# Design review: a nanobody against a Spirochaetales acylphosphatase

The target was an acylphosphatase from Spirochaetales, a small enzyme that hydrolyzes acyl phosphates. The site comprised one helix and the strands beside it.

Target sequence: MDEKNPLKAVHCKIFGIVQGVGFRYSAQAEARRLGLVGWVRNCSDGSVELYAEGSSAQLRQLVVWLHHGPPGAEVERVETKDAKPAGTFQRFSIT

Starting nanobody: QVQLQESGGGLVQPGGSLRLSCAASGFTVGIDVMSWVRQAPGEGREWVSYIFEDGGLTYYARSVKGRFTIARDNVKNTLYLLMDSLKSDDTAVYYCARISFSEYSLNAEQHWGQGTQVTVSS

Predicted starting complex, target first:
């Protein structure tokens, strides 16, 4: 275990005008830029759900980005929970 | 309890400059990101810029990059936005916002100021 950069995980749910505005594509691009792995998906209630693994510093940057999203999105609320990292993801995928 | 108060808005001609300030109080120890968000009438919010507590990471929206500069003074607990080369499209209410994380989790809290009006007359 790397105590200087332990693997962390976060689960997020993003509410607002967040579907149909390129949110998942942009979240994938931002996560990849930050070196994060995991997934993002649209939910039937209109929200976007995201799971990411990486360093806490990079995860904080992703969480901050989720509050604004791409141009055209109107993010009303981001719910964020710590999660236990699985350690099995190799990429950041749209599902 | 976190309190954020913006100032420095006003009426300015195109090409002009303004400096916005956001006085912050009620902070507890933690990791935070402070930001400027603007909203023109009838439009959604646009995240203009943000800066992490340590000052090492900044973000600028493409629409303002090269014209606006974010800075923070952690001794005075004040956030600044230096706006140069202002355009009519910059007309909006500008809000100060803070996103904070505890040292023990990635859960985040967000707080907003009341906003300050910037008007760039054509």
């Amino acid at each position: 275990m790397d105590e200087k950069n332990p693997l962390k995980a976060v689960h997020c749910k993003i509410f607002g005008i967040v579907q149909g505005v390129g949110f998942r594509y942009s979240a994938q691009a931002e996560a990849r830029r930050l070196g994060l792995v995991g997934w993002v998906r649209n939910c039937s209630d209109g929200s976007v759900e995201l799971y990411a693994e990486g360093s806490s510093a990079q995860l904080r940057q992703l969480v901050v980005w989720l509050h604004h999203g791409p141009p055209g999105a109107e993010v009303e609320r981001v719910e964020t929970k710590d999660a236990k990292p699985a350690g099995t993801f190799q990429r950041f995928s749209i599902t | 309890q976190v309190q954020l108060q913006e100032s420095g808005g006003g009426l300015v001609q195109p090409g002009g400059s303004l400096r916005l300030s956001c006085a912050a109080s009620g902070f507890t120890v933690g990791i935070d990101v402070m930001s400027w968000v603007r909203q023109a009438p009838g439009e959604g919010r646009e995240w203009v810029s943000y800066i992490f507590e340590d000052g090492g990471l900044t973000y600028y929206a493409r629409s303002v990059k090269g014209r606006f500069t974010i800075a923070r003074d952690n001794v005075k607990n004040t956030l600044y936005l230096l706006m140069d080369s202002l355009k009519s499209d910059d007309t909006a209410v500008y809000y100060c916002a803070r996103i904070s994380f505890s040292e023990y989790s990635l859960n985040a809290e967000q707080h907003w100021g009341q906003g300050t009006q910037v008007t760039v007359s054509s």

Every structure here was computed rather than measured, and each verdict on binding is a prediction drawn from a modeled interface. Numbering is sequential along each chain and follows no antibody scheme. All swaps were made in the binder.

## 1. Y104D

Y104D replaced a CDR3 tyrosine that only grazed target Asp82. Our model suggested that the swap enhanced recognition of the target, and this design became the running best. Asp104 made no lasting contact, so the contacts did not explain the gain.

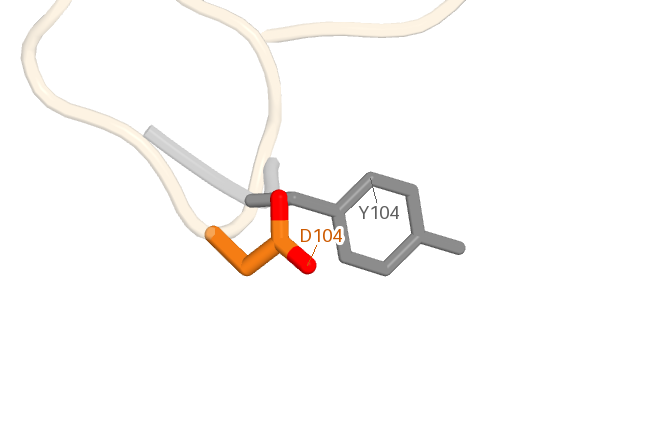
Y104D, with the old side chain gray and the new one orange; target residues, blue in the close-ups, were too distant to draw here. These views use one predicted model apiece and draw its polar contacts as dashes; only those that persist from model to model count as bonds in the text.

## 2. Y50L

Y50L changed a CDR2 tyrosine that rested on target Val64 and His68. Versus the running best, the design was predicted to bind far worse. Leu50 scarcely reached Val64, and although binder Tyr59 gained contacts with target Gln61, binder Trp47 and Asn107 each lost an interaction. Leucine was probably too short to cover the helix as the ring had.

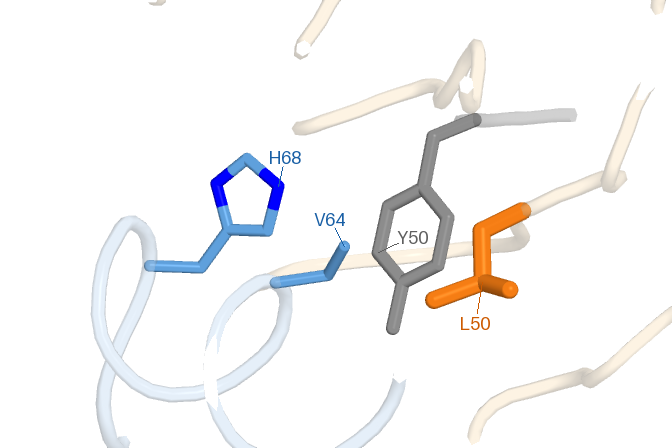
Y50L beside target Val64 and His68.

## 3. F52L

F52L removed a CDR2 ring lying across target Arg60, Gln61 and Val64. Following the swap, the modeled complex showed impaired binding. Leu52 held no consistent contact, suggesting that the smaller side chain could not span this stretch of helix.

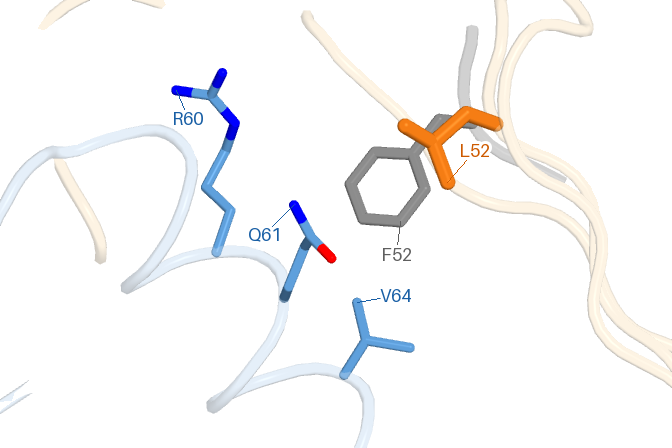
F52L with target Arg60, Gln61 and Val64.

## 4. I31D

I31D put a carboxylate in CDR1, where isoleucine had leaned on target Arg60. Computed against the running best, the outcome was strongly negative for binding. Asp31 found no stable partner. Arg60 instead formed a salt bridge with binder Glu53 and touched binder Leu106, while binder Asn107 lost its hydrogen bond to target Asp82. Position 31 apparently served better as a nonpolar surface against the arginine than as a countercharge.

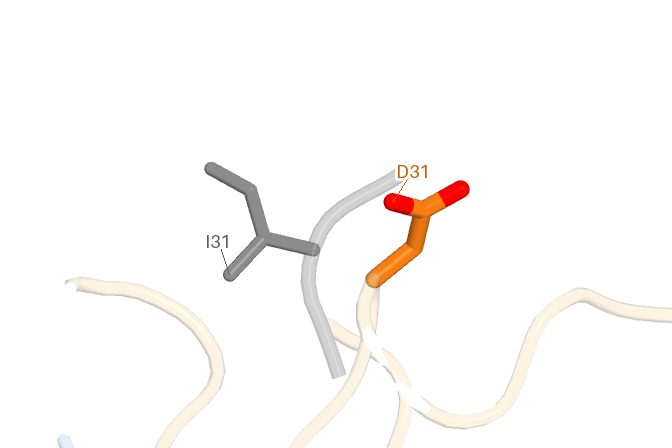
I31D, with the old binder laid onto the new pose and no target residue near enough to draw.

## 5. F52I

F52I placed a β-branched side chain where the CDR2 phenylalanine met target Arg60, Gln61 and Val64. Our model suggested that this hindered recognition. Ile52 kept only Gln61, and the hydrogen bond from binder Asn107 to target Asp82 disappeared. Like leucine, isoleucine probably lacked the ring's reach and broad face.

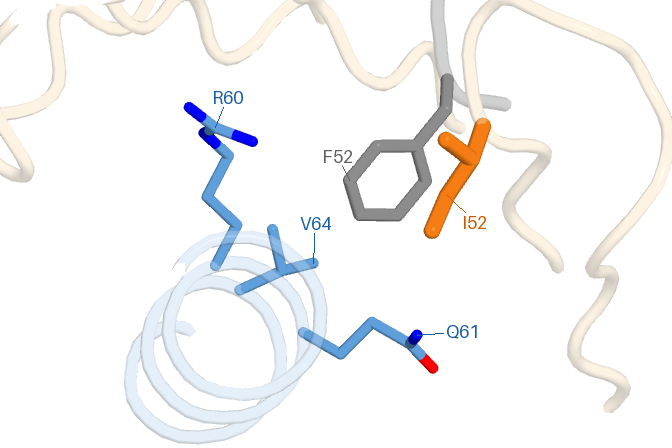
F52I with target Arg60, Gln61 and Val64.

## 6. F101R

F101R introduced a positive charge in CDR3, where phenylalanine nestled against target Arg60, Val63 and Val64. Predicted binding was far worse than for the running best. The model could not place the binder reliably, so no new contacts could be assigned. A cation would plausibly be unwelcome beside two valines and another arginine.

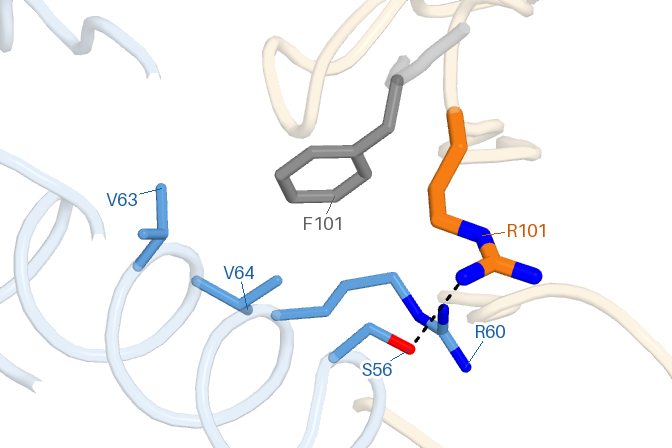
F101R among target Ser56, Arg60, Val63 and Val64.

## 7. I99L

I99L moved the branch point of a CDR3 side chain touching target Val64 and His67. Following the swap, the complex showed essentially unchanged predicted binding, and the running best kept Ile99. Leu99 touched the same residues, suggesting that either nonpolar shape fitted.

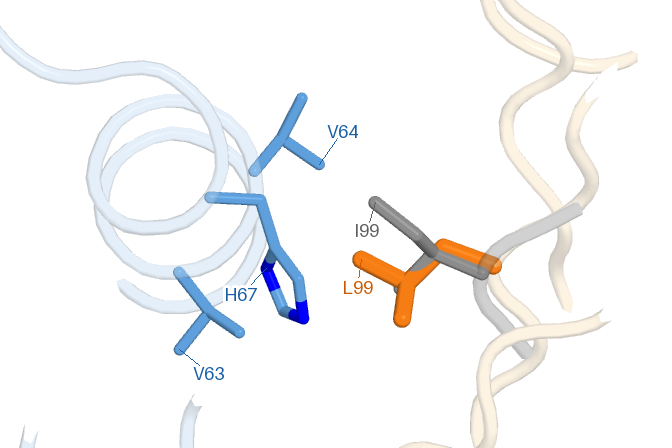
I99L beside target Val63, Val64 and His67.

## 8. F101T

F101T set a small, uncharged residue in place of the CDR3 ring that covered target Arg60, Val63 and Val64. The computed outcome was sharply negative for binding relative to the running best. No trustworthy pose emerged. Since threonine added no charge, losing the large hydrophobic ring seemed enough to do the damage.

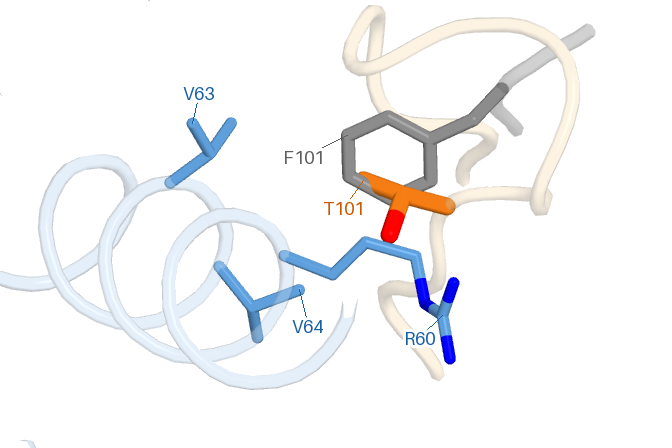
F101T with target Arg60, Val63 and Val64.

## 9. S105I

S105I removed a CDR3 hydroxyl that hydrogen-bonded to target Asp82. Our model suggested that the swap severely hindered recognition. The binder shifted, Ile105 settled against target Ser56, and binder Leu106 and Asn107 lost their hydrogen bonds to the target strand carrying Thr80 and Asp82. The small, polar serine probably helped align the loop with that strand.

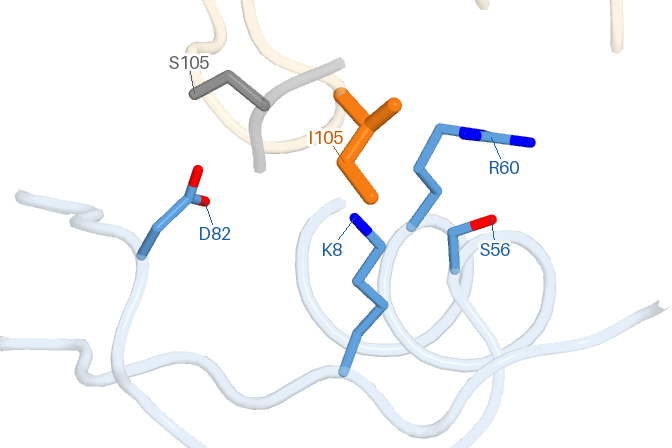
S105I with target Lys8, Ser56, Arg60 and Asp82.

## 10. F101D

F101D brought a negative charge to the CDR3 position contacting target Arg60, Val63 and Val64. Versus the running best, the design was expected to bind far worse. Its placement was uncertain. Any attraction to Arg60 apparently could not repay the loss of hydrophobic contact with the valines.

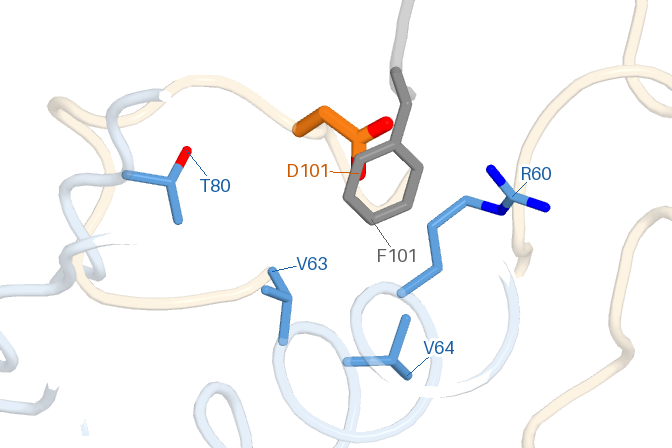
F101D laid onto the earlier design's pose, with target Arg60, Val63, Val64 and Thr80.

## 11. F101N

F101N substituted a neutral amide for the same ring over target Arg60, Val63 and Val64. Following the swap, modeled binding was greatly impaired. The complex had no dependable arrangement, consistent with a short polar group being a poor match for a nonpolar patch.

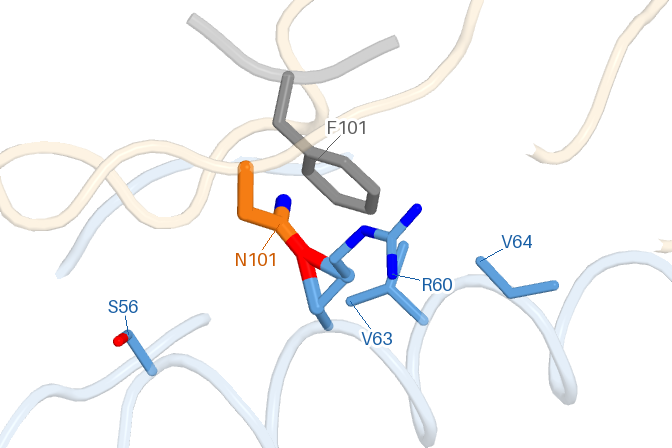
F101N among target Ser56, Arg60, Val63 and Val64.

## 12. N107I

N107I replaced a CDR3 asparagine that hydrogen-bonded to the backbone of target Asp82. Computed against the running best, the outcome was positive for binding, and the swap was carried forward with Y104D. Ile107 lay against target Lys81, giving up that bond, while binder Leu106 lost its backbone bond to target Thr80. Nonpolar contact with the lysine's methylene chain may have outweighed these losses.

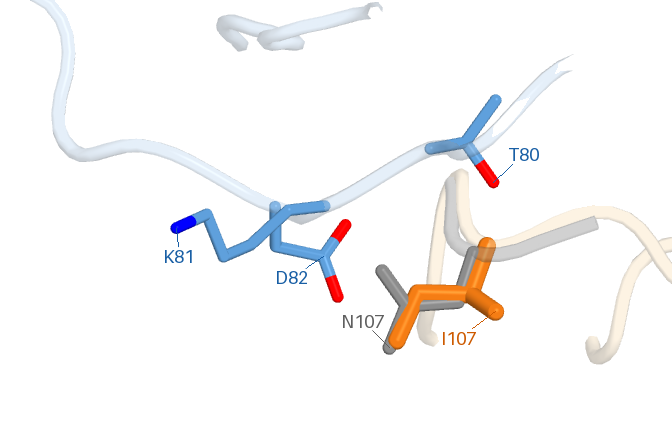
N107I beside target Thr80, Lys81 and Asp82.

## 13. D54G

D54G removed a CDR2 side chain that had no persistent target contact. Our model suggested that this greatly hindered recognition. Gly54 also stayed clear of the target, but binder Ile31 left target Arg60, and binder Tyr50 lost a hydrogen bond to target His68. New contacts from binder Leu106 and Gln110 did not compensate. Glycine may have loosened CDR2 and disturbed its neighbors.

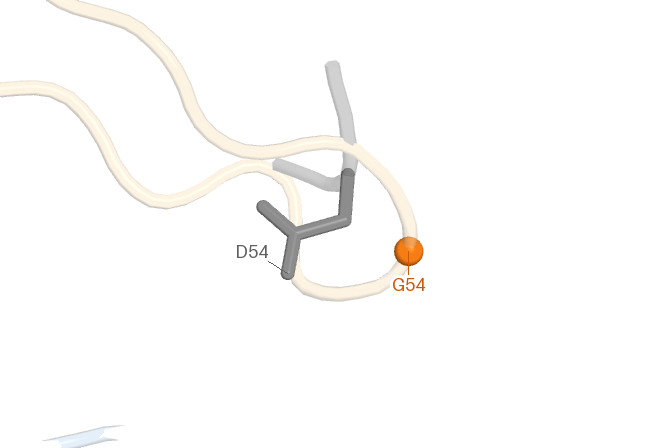
D54G, with no target residue close enough to draw.

## 14. E109S

E109S shortened and neutralized a CDR3 glutamate with no regular partner on the target. Versus the running best, the design was predicted to bind worse. Ser109 had no such partner either, leaving the decline unexplained by contacts.

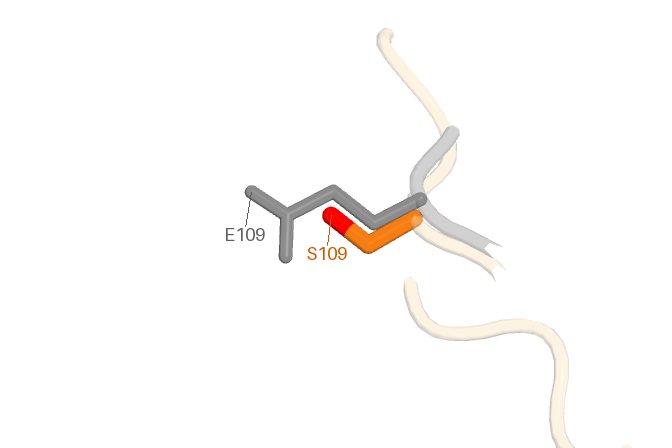
E109S, with no target residue within drawing range.

## 15. Q110L

Q110L exchanged a CDR3 glutamine that brushed target His67 for a nonpolar residue. Following the swap, the modeled complex showed improved binding, and Q110L joined the running best. Leu110 still only skimmed His67. Leucine may have been easier to shield from water at the interface's edge, but the contacts offered no clear reason.

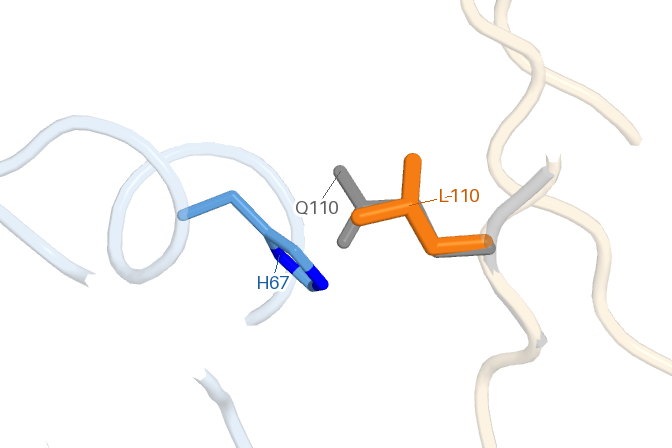
Q110L beside target His67.

## 16. T28A

T28A trimmed a CDR1 threonine that made no sustained target contact. The computed outcome was about flat for binding, and the running best kept Thr28. Ala28 also stayed off the target, which probably explained the tolerance.

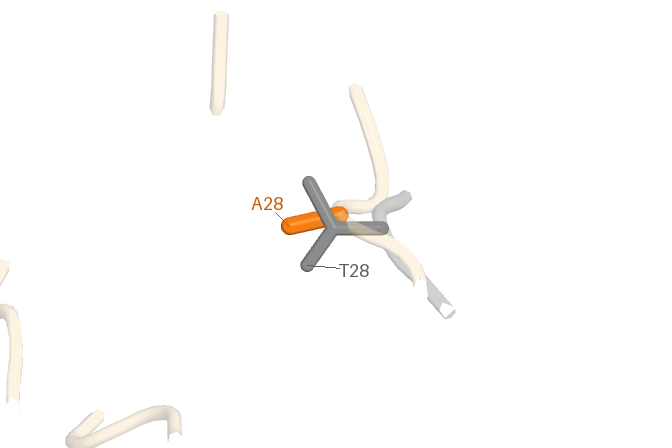
T28A, with no target residue near enough to show.

## 17. F101N

F101N recurred, now alongside N107I and Q110L, again replacing the ring against target Arg60, Val63 and Val64. Our model suggested that it severely hindered recognition. No reliable pose was found, so the gains elsewhere in CDR3 apparently could not substitute for Phe101.

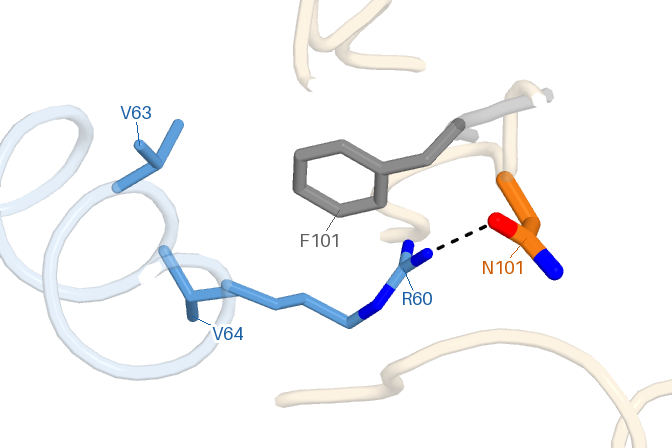
F101N with target Arg60, Val63 and Val64.

## The best design and what the target favored

The best design combined Y104D, N107I and Q110L, all in CDR3. Its interface was modeled with confidence, and it was predicted to bind far better than the start.

Final nanobody: QVQLQESGGGLVQPGGSLRLSCAASGFTVGIDVMSWVRQAPGEGREWVSYIFEDGGLTYYARSVKGRFTIARDNVKNTLYLLMDSLKSDDTAVYYCARISFSEDSLIAELHWGQGTQVTVSS

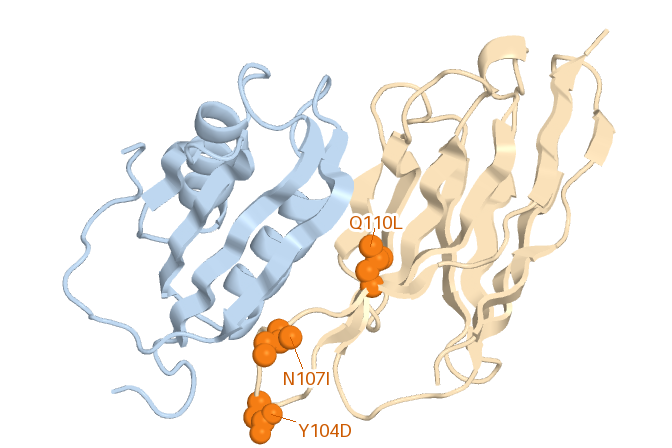
The final complex, with the target pale blue, the binder pale orange and side chains that differ from the start as orange spheres.

Along the target helix from Arg60 to His68, the predictions favored a hydrophobic binder surface: aromatic rings at Phe101, Tyr50 and Phe52, isoleucine at 31, and isoleucine or leucine at 99. In the binder's framework, Arg45 and Trp47 hydrogen-bonded to the target backbone at Val75 and His67, respectively, but were never varied.

Along the target strand from Thr80 to Asp82, they favored a small hydrogen-bonding serine at binder position 105 and a nonpolar residue at 107, with binder Leu106 and Ala108 supplying backbone hydrogen bonds. At the binder's periphery, Asp104 and Leu110 were preferred for less certain reasons.

The predictions argued against small or polar replacements for Phe101, aliphatic replacements for the CDR2 rings, aspartate at 31 and hydrophobic bulk at 105. They also favored keeping binder Asp54 and Glu109, so a residue without target contacts was not necessarily free to change.